Client: The target is chorismate mutase from Bacillota: MITVGIRGAITVEKNTKECIFASTKELVSEIMKQNNLKEQDIASIIFTATPDLDAAFPAAAVREMGLNEAALLDAVEMNVKSSMPRVIRVLMHVNVKEGFKPKHIYLKEAVKLRSDMFCKK

The starting binder is an antibody Fv: VH: EVQLVQSGAEVKKPGESLKISCKGSGYDFTAYYIGWVRQMPGKGLEWMGIIFTSSGSTRYSPSFQGQVTISADKSISTAYLQWSSLKASDTAMYYCARNLGFGSDGDELIWGQGTMVTVSS VL: DIQMTQSPSTLSASVGDRVTITCRASQSIKNYLAWYQQRPGKAPKLLIYKASTLQSGVPSRFSGSGSGTEFTLTISSLQPDDFATYYCQHELVVNNPITFGQGTKVEIK

In silico complex, binder last:
């Protein structure tokens, strides 16, 4: 068994609890589906939201989905000039078999953040 | 007023195509998922799948994967359920529902009135 | 997939009776369970969510209990409006498709 990080991001239509929750649930469920994860595999999830998303905590959405065992943390994304607005990011740490190849998940406008290196693109 | 209004009853023959609709009004359509539920005559409820209305991403029950297509047009706040080739066994009542199943607050759950689909020679 | 099994399939009761309906999940769903009431020709109506939380507007004679794999819907004193079919549904969608129990029809004795 080894620990692997899985990344993801999604844009949120509006700064409302409902939109933040819908986008968070979509992103987390897709990460779990594409990586064939069970709740027991997940050690922790770190959420970041851009400062323009302050109507709700993404972690609360994940608890509604039934993920209660993993350690969850919400944070604000660094307020970098010209960064993409209304973005929720995920860093998920999982315990999986050796040879596991993570599938990183970028949805909606966040597909533009999938580049290999932050400094190149 | 918040509501889901479904298209009218349909009478079809085997082999014909069909697309039924579910229009949301009185709320932000992109902030909620739309699920579809089948109820065959005299039978129980069957979850068919959901659509994340802002992105268009879908998730199907294994029993319905490849059998139907769920879609949405967020510009007119409408979700769709469609068949390319109907079978007599598709005869059923079809409901759409807002936020069915993701552990949501019960006040966020809204059902459409149902669309009866009859498929017979 | 998580299978939801209800018992009994049909229940005959009189007004004023205490009615108990059981729902069993094939694996733990924690407290992520909802109960619905459906009258003929109508969409389902949510009664209980998160196993024991009463939906607003639902009479207090309805209650839910249980966690893990065993759940119970109780009607403390059956009323004429309560003759209907009841469904349980799991809400644990993380790894699993949503499934309903097969239903319990409550009929007048």
């Amino acid at each position: 068994m080894i620990t692997v990080g899985i990344r993801g991001a999604i844009t949120v239509e509006k700064n409302t609890k409902e939109c933040i929750f819908a986008s968070t649930k979509e992103l987390v469920s897709e990460i779990m589906k594409q990586n064939n994860l069970k709740e027991q595999d997940i050690a922790s999830i770190i959420f970041t939201a851009t400062p323009d998303l302050d109507a709700a905590f993404p972690a609360a959405a994940v608890r509604e989905m039934g993920l209660n065992e993993a350690a969850l943390l919400d944070a604000v994304e660094m307020n970098v000039k010209s960064s993409m607005p209304r973005v929720i990011r995920v860093l998920m740490h999982v315990n999986v078999k050796e040879g596991f190849k993570p599938k990183h998940i970028y949805l909606k406008e966040a597909v533009k953040l999938r580049s290999d290196m932050f400094c190149k693109k | 007023e918040v509501q889901l209004v479904q298209s009218g009853a349909e009478v079809k023959k085997p082999g014909e195509s069909l697309k039924i609709s579910c229009k949301g009004s009185g709320y932000d359509f992109t902030a909620y998922y739309i699920g579809w539920v089948r109820q065959m005559p005299g039978k129980g409820l069957e979850w068919m799948g959901i659509i994340f209305t802002s992105s268009g991403s879908t998730r199907y029950s294994p029993s319905f994967q490849g059998q139907v297509t769920i879609s949405a047009d967020k510009s007119i706040s409408t979700a769709y359920l469609q068949w390319s080739s109907l079978k007599a066994s598709d005869t059923a009542m079809y409901y759409c529902a807002r936020n069915l199943g993701f552990g949501s607050d019960g006040d966020e759950l809204i059902w459409g009135q149902g669309t009866m689909v009859t498929v017979s020679s | 997939d998580i299978q939801m099994t209800q018992s009994p399939s049909t229940l005959s009761a009189s007004v004023g009776d205490r009615v108990t309906i059981t729902c069993r999940a094939s694996q733990s769903i924690k407290n992520y369970l909802a109960w619905y009431q459906q009258r003929p020709g109508k969409a389902p109506k949510l009664l209980i969510y998160k196993a024991s939380t009463l939906q607003s507007g639902v009479p207090s004679r309805f209650s839910g209990s249980g966690s893990g794999t065993e759940f119970t819907l109780t009607i403390s004193s059956l009323q004429p409006d309560d003759f209907a079919t009841y469904y349980c549904q799991h809400e644990l969608v993380v790894n699993n498709p949503i499934t309903f129990g097969q239903g319990t029809k409550v009929e007048i004795k």

Where does it sit?

Consultant: On a site made mostly of helices and loops. The heavy chain covers target E13, K14, E18, K25, E26 and K108, while the light chain meets a hydrophobic patch of target M32, M65 and L67 and its surroundings. Numbering is sequential along each chain. All structures and binding outcomes here are computed predictions, with nothing measured experimentally.

Client: What does light-chain N95T do? That CDR-L3 asparagine hydrogen-bonds to the backbone of target L37.

Consultant: It is expected to help, and becomes the running best. Threonine gives up the bond and rests against target M32. Elsewhere, heavy-chain T30 and R59 gain contact with target E13 and K33, respectively, so the benefit may not be purely local.

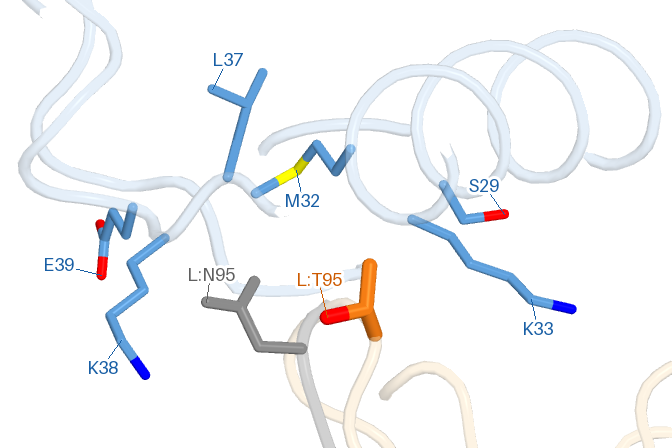
Light-chain N95T near target M32 and L37, with the old side chain gray, the new one orange and target residues blue. Throughout, dashed lines are the polar contacts of just the one model drawn; a bond that most other predictions lack is treated as absent in the text.

Client: And heavy-chain T30V with A31Y, in CDR-H1? The threonine lies against target E13, the alanine against target E18 and C19.

Consultant: The pair is predicted to be strongly deleterious and is dropped. The antibody cannot be placed reliably on the target. Tyrosine may be too bulky for the alanine's space, but this variant does not separate the edits.

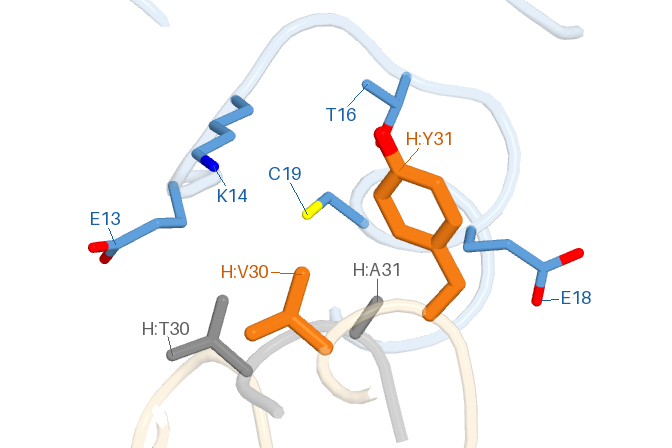
Heavy-chain A31Y and T30V beside target E13, E18 and C19.

Client: What about heavy-chain Y32E and F102L with light-chain V93F? The tyrosine contacts target E18, and the valine grazes target M65. The phenylalanine, in CDR-H3, lies against target K25 and S29, its backbone hydrogen-bonding to that lysine.

Consultant: They are expected to hurt badly, and none is kept. No dependable complex emerges. Glutamate could repel target E18, and removing two aromatic rings may cost packing.

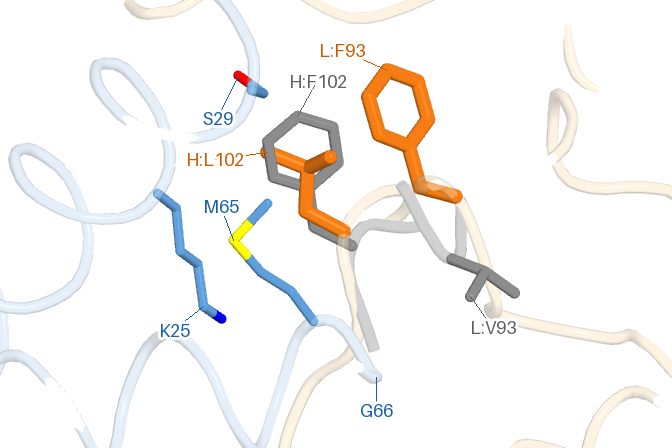
Heavy-chain F102L and light-chain V93F with target K25, S29 and M65.

Client: How do heavy-chain T30N and light-chain T95Y fare? These threonines touch target E13 and M32, respectively.

Consultant: They are predicted to be deleterious, so the running best stands. Asparagine adds a hydrogen bond to target E13, but tyrosine leaves target M32 and only brushes target K38. The lost packing may outweigh the new bond.

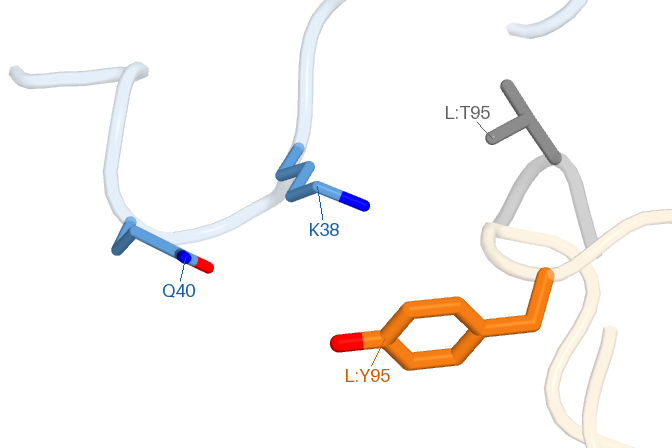
Light-chain T95Y near target K38 and Q40, with the old binder overlaid on the new pose.

Client: Take heavy-chain D28T and F52R with light-chain Y32I. The aspartate forms a salt bridge with target K14, the phenylalanine meets target E26, and the tyrosine covers target G66 while hydrogen-bonding to target N68.

Consultant: This set is expected to hurt greatly and is discarded. Its position on the target is uncertain. Giving up a salt bridge and two aromatic contacts could explain that, though no single edit can be blamed.

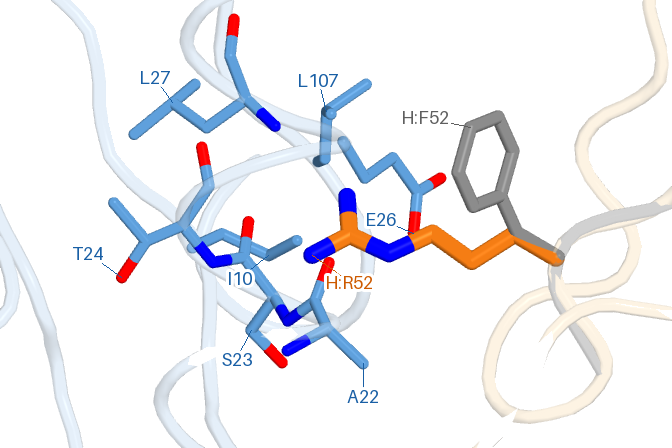
Heavy-chain F52R near target E26 and L107, overlaid on the earlier design's pose.

Client: What of heavy-chain F102Y and S104N? The phenylalanine rests on target K25 and S29, while the serine skims target K25 and E64.

Consultant: Together they are predicted to be highly deleterious, and neither stays. There is no trustworthy placement to inspect. Both edits add polar bulk, which CDR-H3 may lack room for.

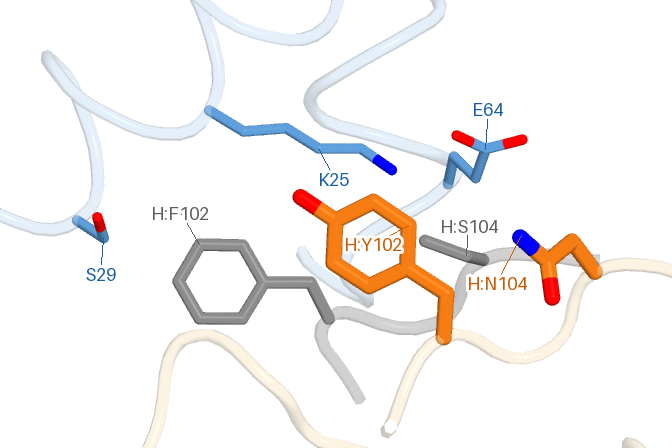
Heavy-chain F102Y and S104N by target K25, S29 and E64, overlaid on the earlier pose.

Client: And heavy-chain S54T with F102P? The CDR-H2 serine hydrogen-bonds to target E13 and K108, and the phenylalanine's backbone to target K25.

Consultant: These are expected to hurt severely, leaving the running best unchanged. The binding mode is unresolved. Proline removes the aromatic ring and constrains the backbone, while threonine's extra methyl could disturb the serine's bonding geometry. Either might matter.

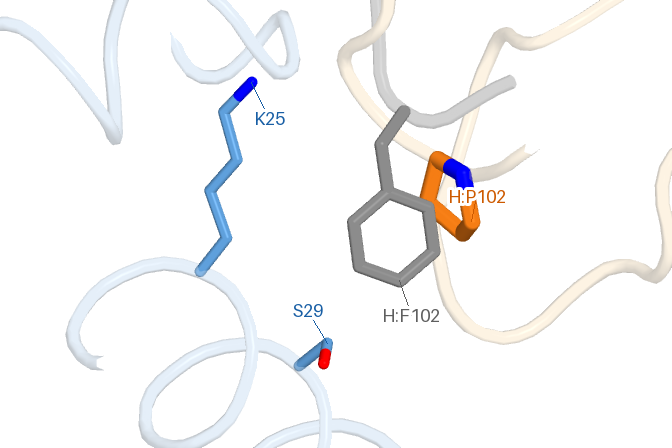
Heavy-chain F102P by target K25 and S29, overlaid on the earlier pose.

Client: What about heavy-chain S57N with light-chain V94L? The CDR-H2 serine hydrogen-bonds to target E26, and the CDR-L3 valine sits on target M32 and L67.

Consultant: This variant is predicted to be beneficial, and both edits join light-chain T95 in the running best. Asparagine preserves the bond, while leucine keeps valine's contacts and also reaches target E39 and M65. Fuller coverage of the hydrophobic patch is a plausible reason, although the asparagine may contribute.

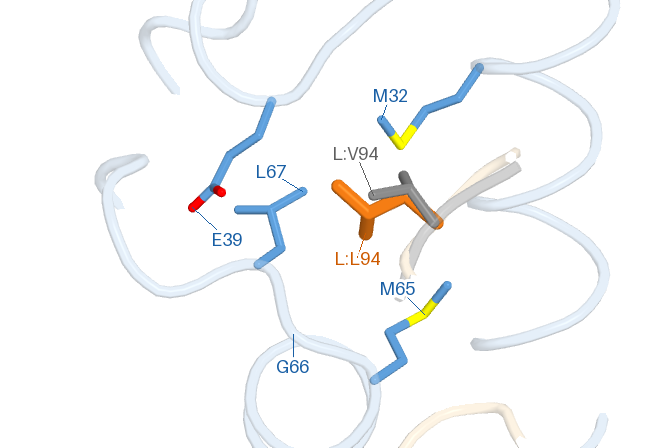
Light-chain V94L among target M32, E39, M65 and L67.

Client: Consider heavy-chain Y32E and S104G with light-chain Y32F. The heavy-chain tyrosine contacts target E18, and the serine grazes target K25 and E64. The light-chain tyrosine meets target G66 and N68.

Consultant: They are expected to hurt substantially and are set aside. Glutamate hardly reaches target E18, and glycine only skims target E64. Phenylalanine stays on target G66 but lacks the hydroxyl that bonds to target N68. That loss, or repulsion from target E18, may be responsible.

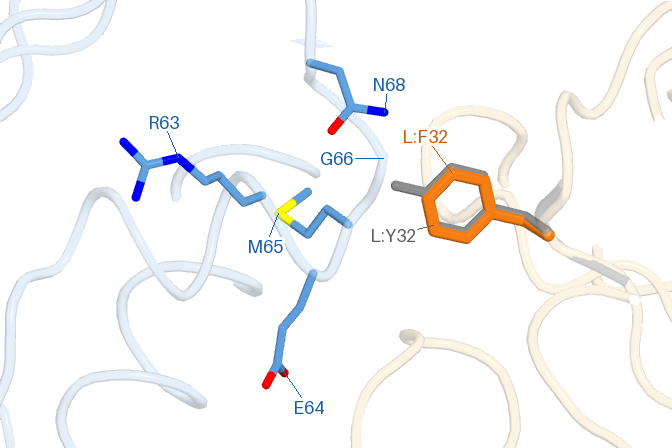
Light-chain Y32F beside target G66 and N68.

Client: How about heavy-chain T30V and Y33F with light-chain T95N? The threonines contact target E13 and M32, respectively, and the CDR-H1 tyrosine has no consistent target partner.

Consultant: The trio is expected to help and is carried forward as the running best. Valine still touches target E13, and phenylalanine settles against target A22 and K25. The restored asparagine both contacts target M32 and bonds to the backbone of target L37. Heavy-chain R59 also gains a hydrogen bond to the backbone of target S29.

Losing the hydroxyl may let the ring fit better, but the credit cannot be divided. Valine's presence here suggests that heavy-chain A31Y is the problem in their earlier pairing.

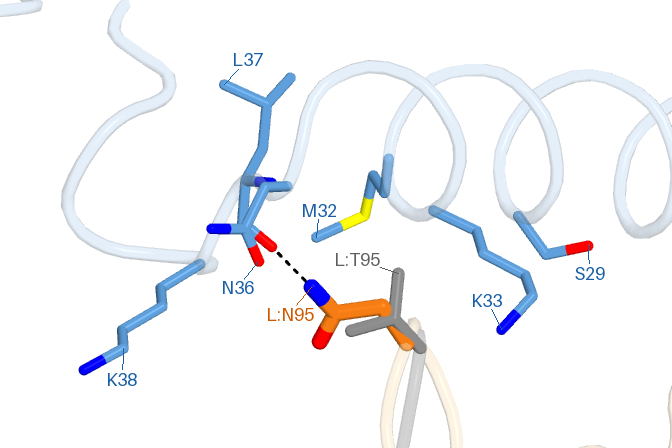
Light-chain T95N near target M32 and L37.

Client: What happens with heavy-chain A31I and G103F plus light-chain L94V? The alanine touches target E18, the glycine brushes target E64, and the leucine covers target M32, M65 and L67.

Consultant: The combination is predicted to be markedly deleterious and is not kept. Isoleucine contacts target E18 and C19, phenylalanine finds no stable partner, and valine retains leucine's partners. Heavy-chain S104 gains a bond to target K25, but heavy-chain V30 and K74 lose target E13, and heavy-chain Y32 loses target E18. The added bulk may displace CDR-H1.

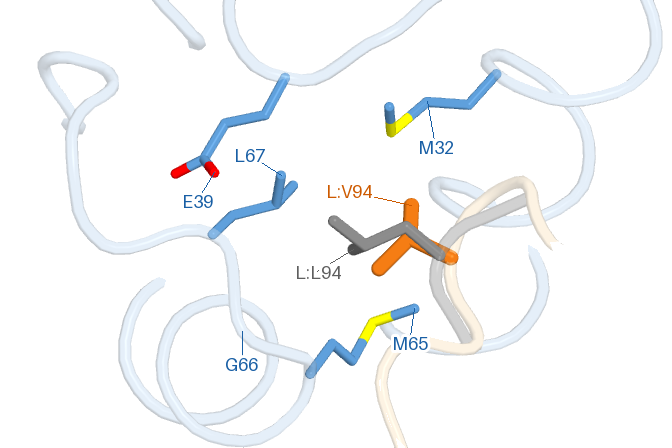
Light-chain L94V among target M32, M65 and L67.

Client: And light-chain L94E alone, replacing the leucine on target M32, M65 and L67?

Consultant: It is expected to hurt a great deal, so leucine stays. No reliable docking emerges. Burying a carboxylate among hydrophobic side chains is probably costly, and nearby target E39 could repel it.

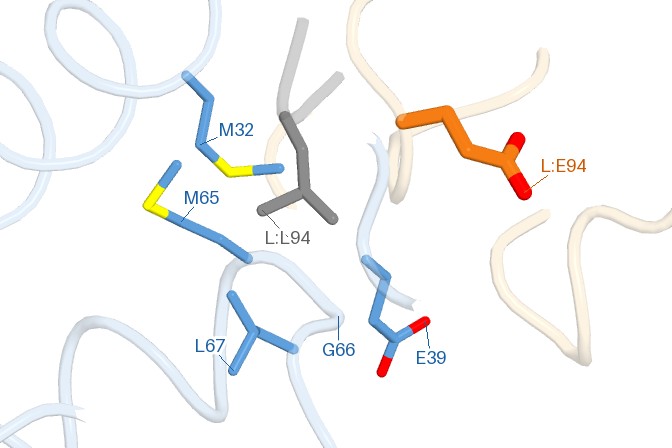
Light-chain L94E near target M32, E39, M65 and L67, overlaid on the earlier pose.

Client: What does heavy-chain A31N do, where alanine rests against target E18?

Consultant: It is predicted to be strongly deleterious, and alanine remains. Asparagine still touches target E18, and light-chain L94 gains contact with target G66. These contacts do not explain the result.

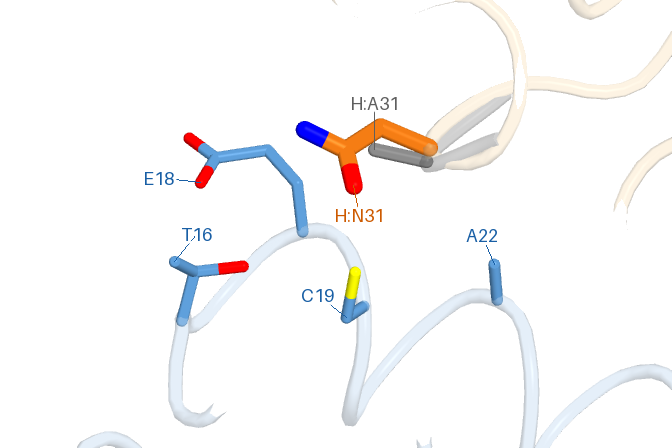
Heavy-chain A31N beside target E18, C19 and A22.

Client: How about heavy-chain S55D? This CDR-H2 serine hydrogen-bonds to target E26 and lies against target K108.

Consultant: That edit is expected to hurt sharply and is dropped. The antibody has no well-defined placement. Aspartate probably replaces a hydrogen-bond donor with a charge that repels target E26, despite the neighbouring lysine.

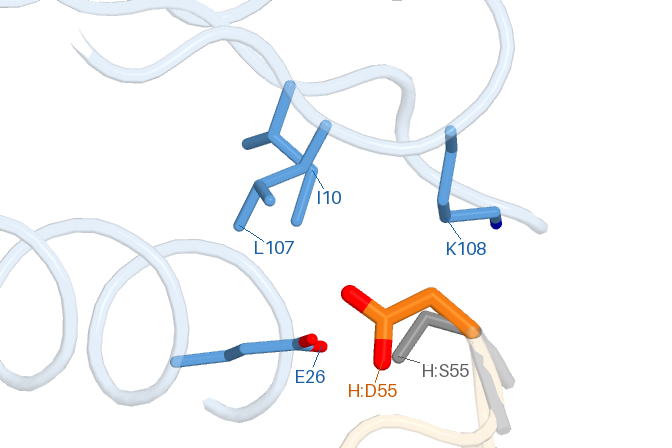
Heavy-chain S55D near target E26 and K108, overlaid on the earlier pose.

Client: And heavy-chain S55K with F102W? The serine meets target E26 and K108, and the phenylalanine holds target K25 through packing and a backbone bond.

Consultant: They are predicted to be severely deleterious, and the running best stands. The complex is too uncertain to show new contacts. Lysine might crowd or repel target K108, and tryptophan might be too large, but their effects cannot be separated.

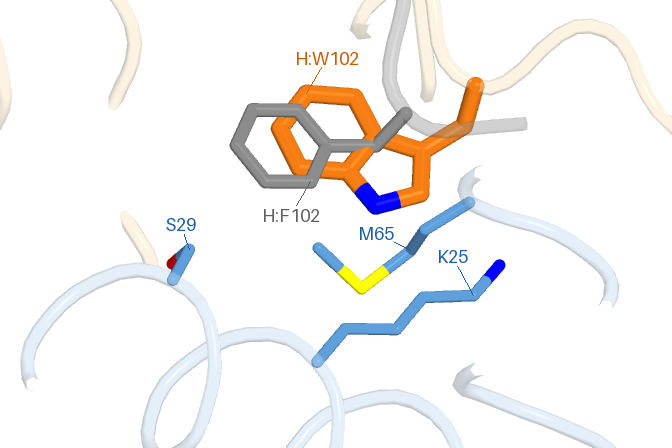
Heavy-chain F102W near target K25, S29 and M65, overlaid on the earlier pose.

Client: Which design is best overall?

Consultant: The one carrying heavy-chain T30V, Y33F and S57N and light-chain V94L, with light-chain N95 restored. It is predicted to be far better than the start, with a confidently modelled interface: VH: EVQLVQSGAEVKKPGESLKISCKGSGYDFVAYFIGWVRQMPGKGLEWMGIIFTSSGNTRYSPSFQGQVTISADKSISTAYLQWSSLKASDTAMYYCARNLGFGSDGDELIWGQGTMVTVSS VL: DIQMTQSPSTLSASVGDRVTITCRASQSIKNYLAWYQQRPGKAPKLLIYKASTLQSGVPSRFSGSGSGTEFTLTISSLQPDDFATYYCQHELVLNNPITFGQGTKVEIK

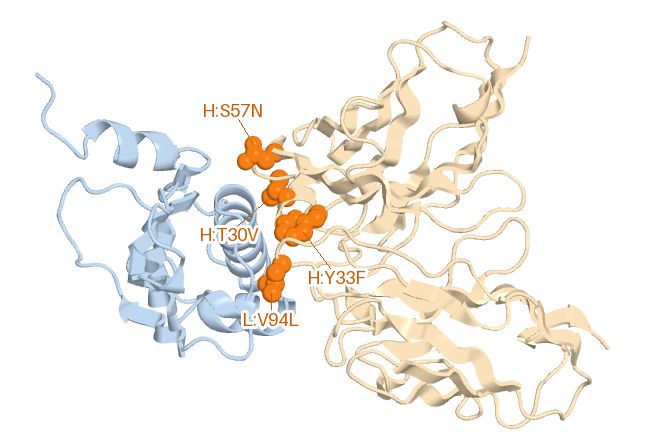
The whole final complex, with the target pale blue, the binder pale orange and side chains that differ from the start as orange spheres.

Client: What does this target want from a binder?

Consultant: The predictions favor a hydrophobic side chain such as light-chain L94 on target M32, M65 and L67. Around it, light-chain N95 bonds to the backbone of target L37, light-chain Y32 bonds to target N68, and light-chain K30 pairs with target E39.

They also favor small, neutral hydrogen-bonding residues at heavy-chain 54, 55 and 57, facing target E13, E26 and K108. Heavy-chain A31 and Y32 suit target E18, and heavy-chain F33 and F102 suit target K25. Every variant replacing heavy-chain F102 fares much worse, though always alongside other edits. Heavy-chain D28 and K74 supply salt bridges to target K14 and E13.

The clearest things to avoid, judging from single edits, are negative charge at light-chain 94 or heavy-chain 55 and asparagine at heavy-chain 31. Combined edits argue more tentatively against bulk at heavy-chain 31 and glutamate at heavy-chain 32.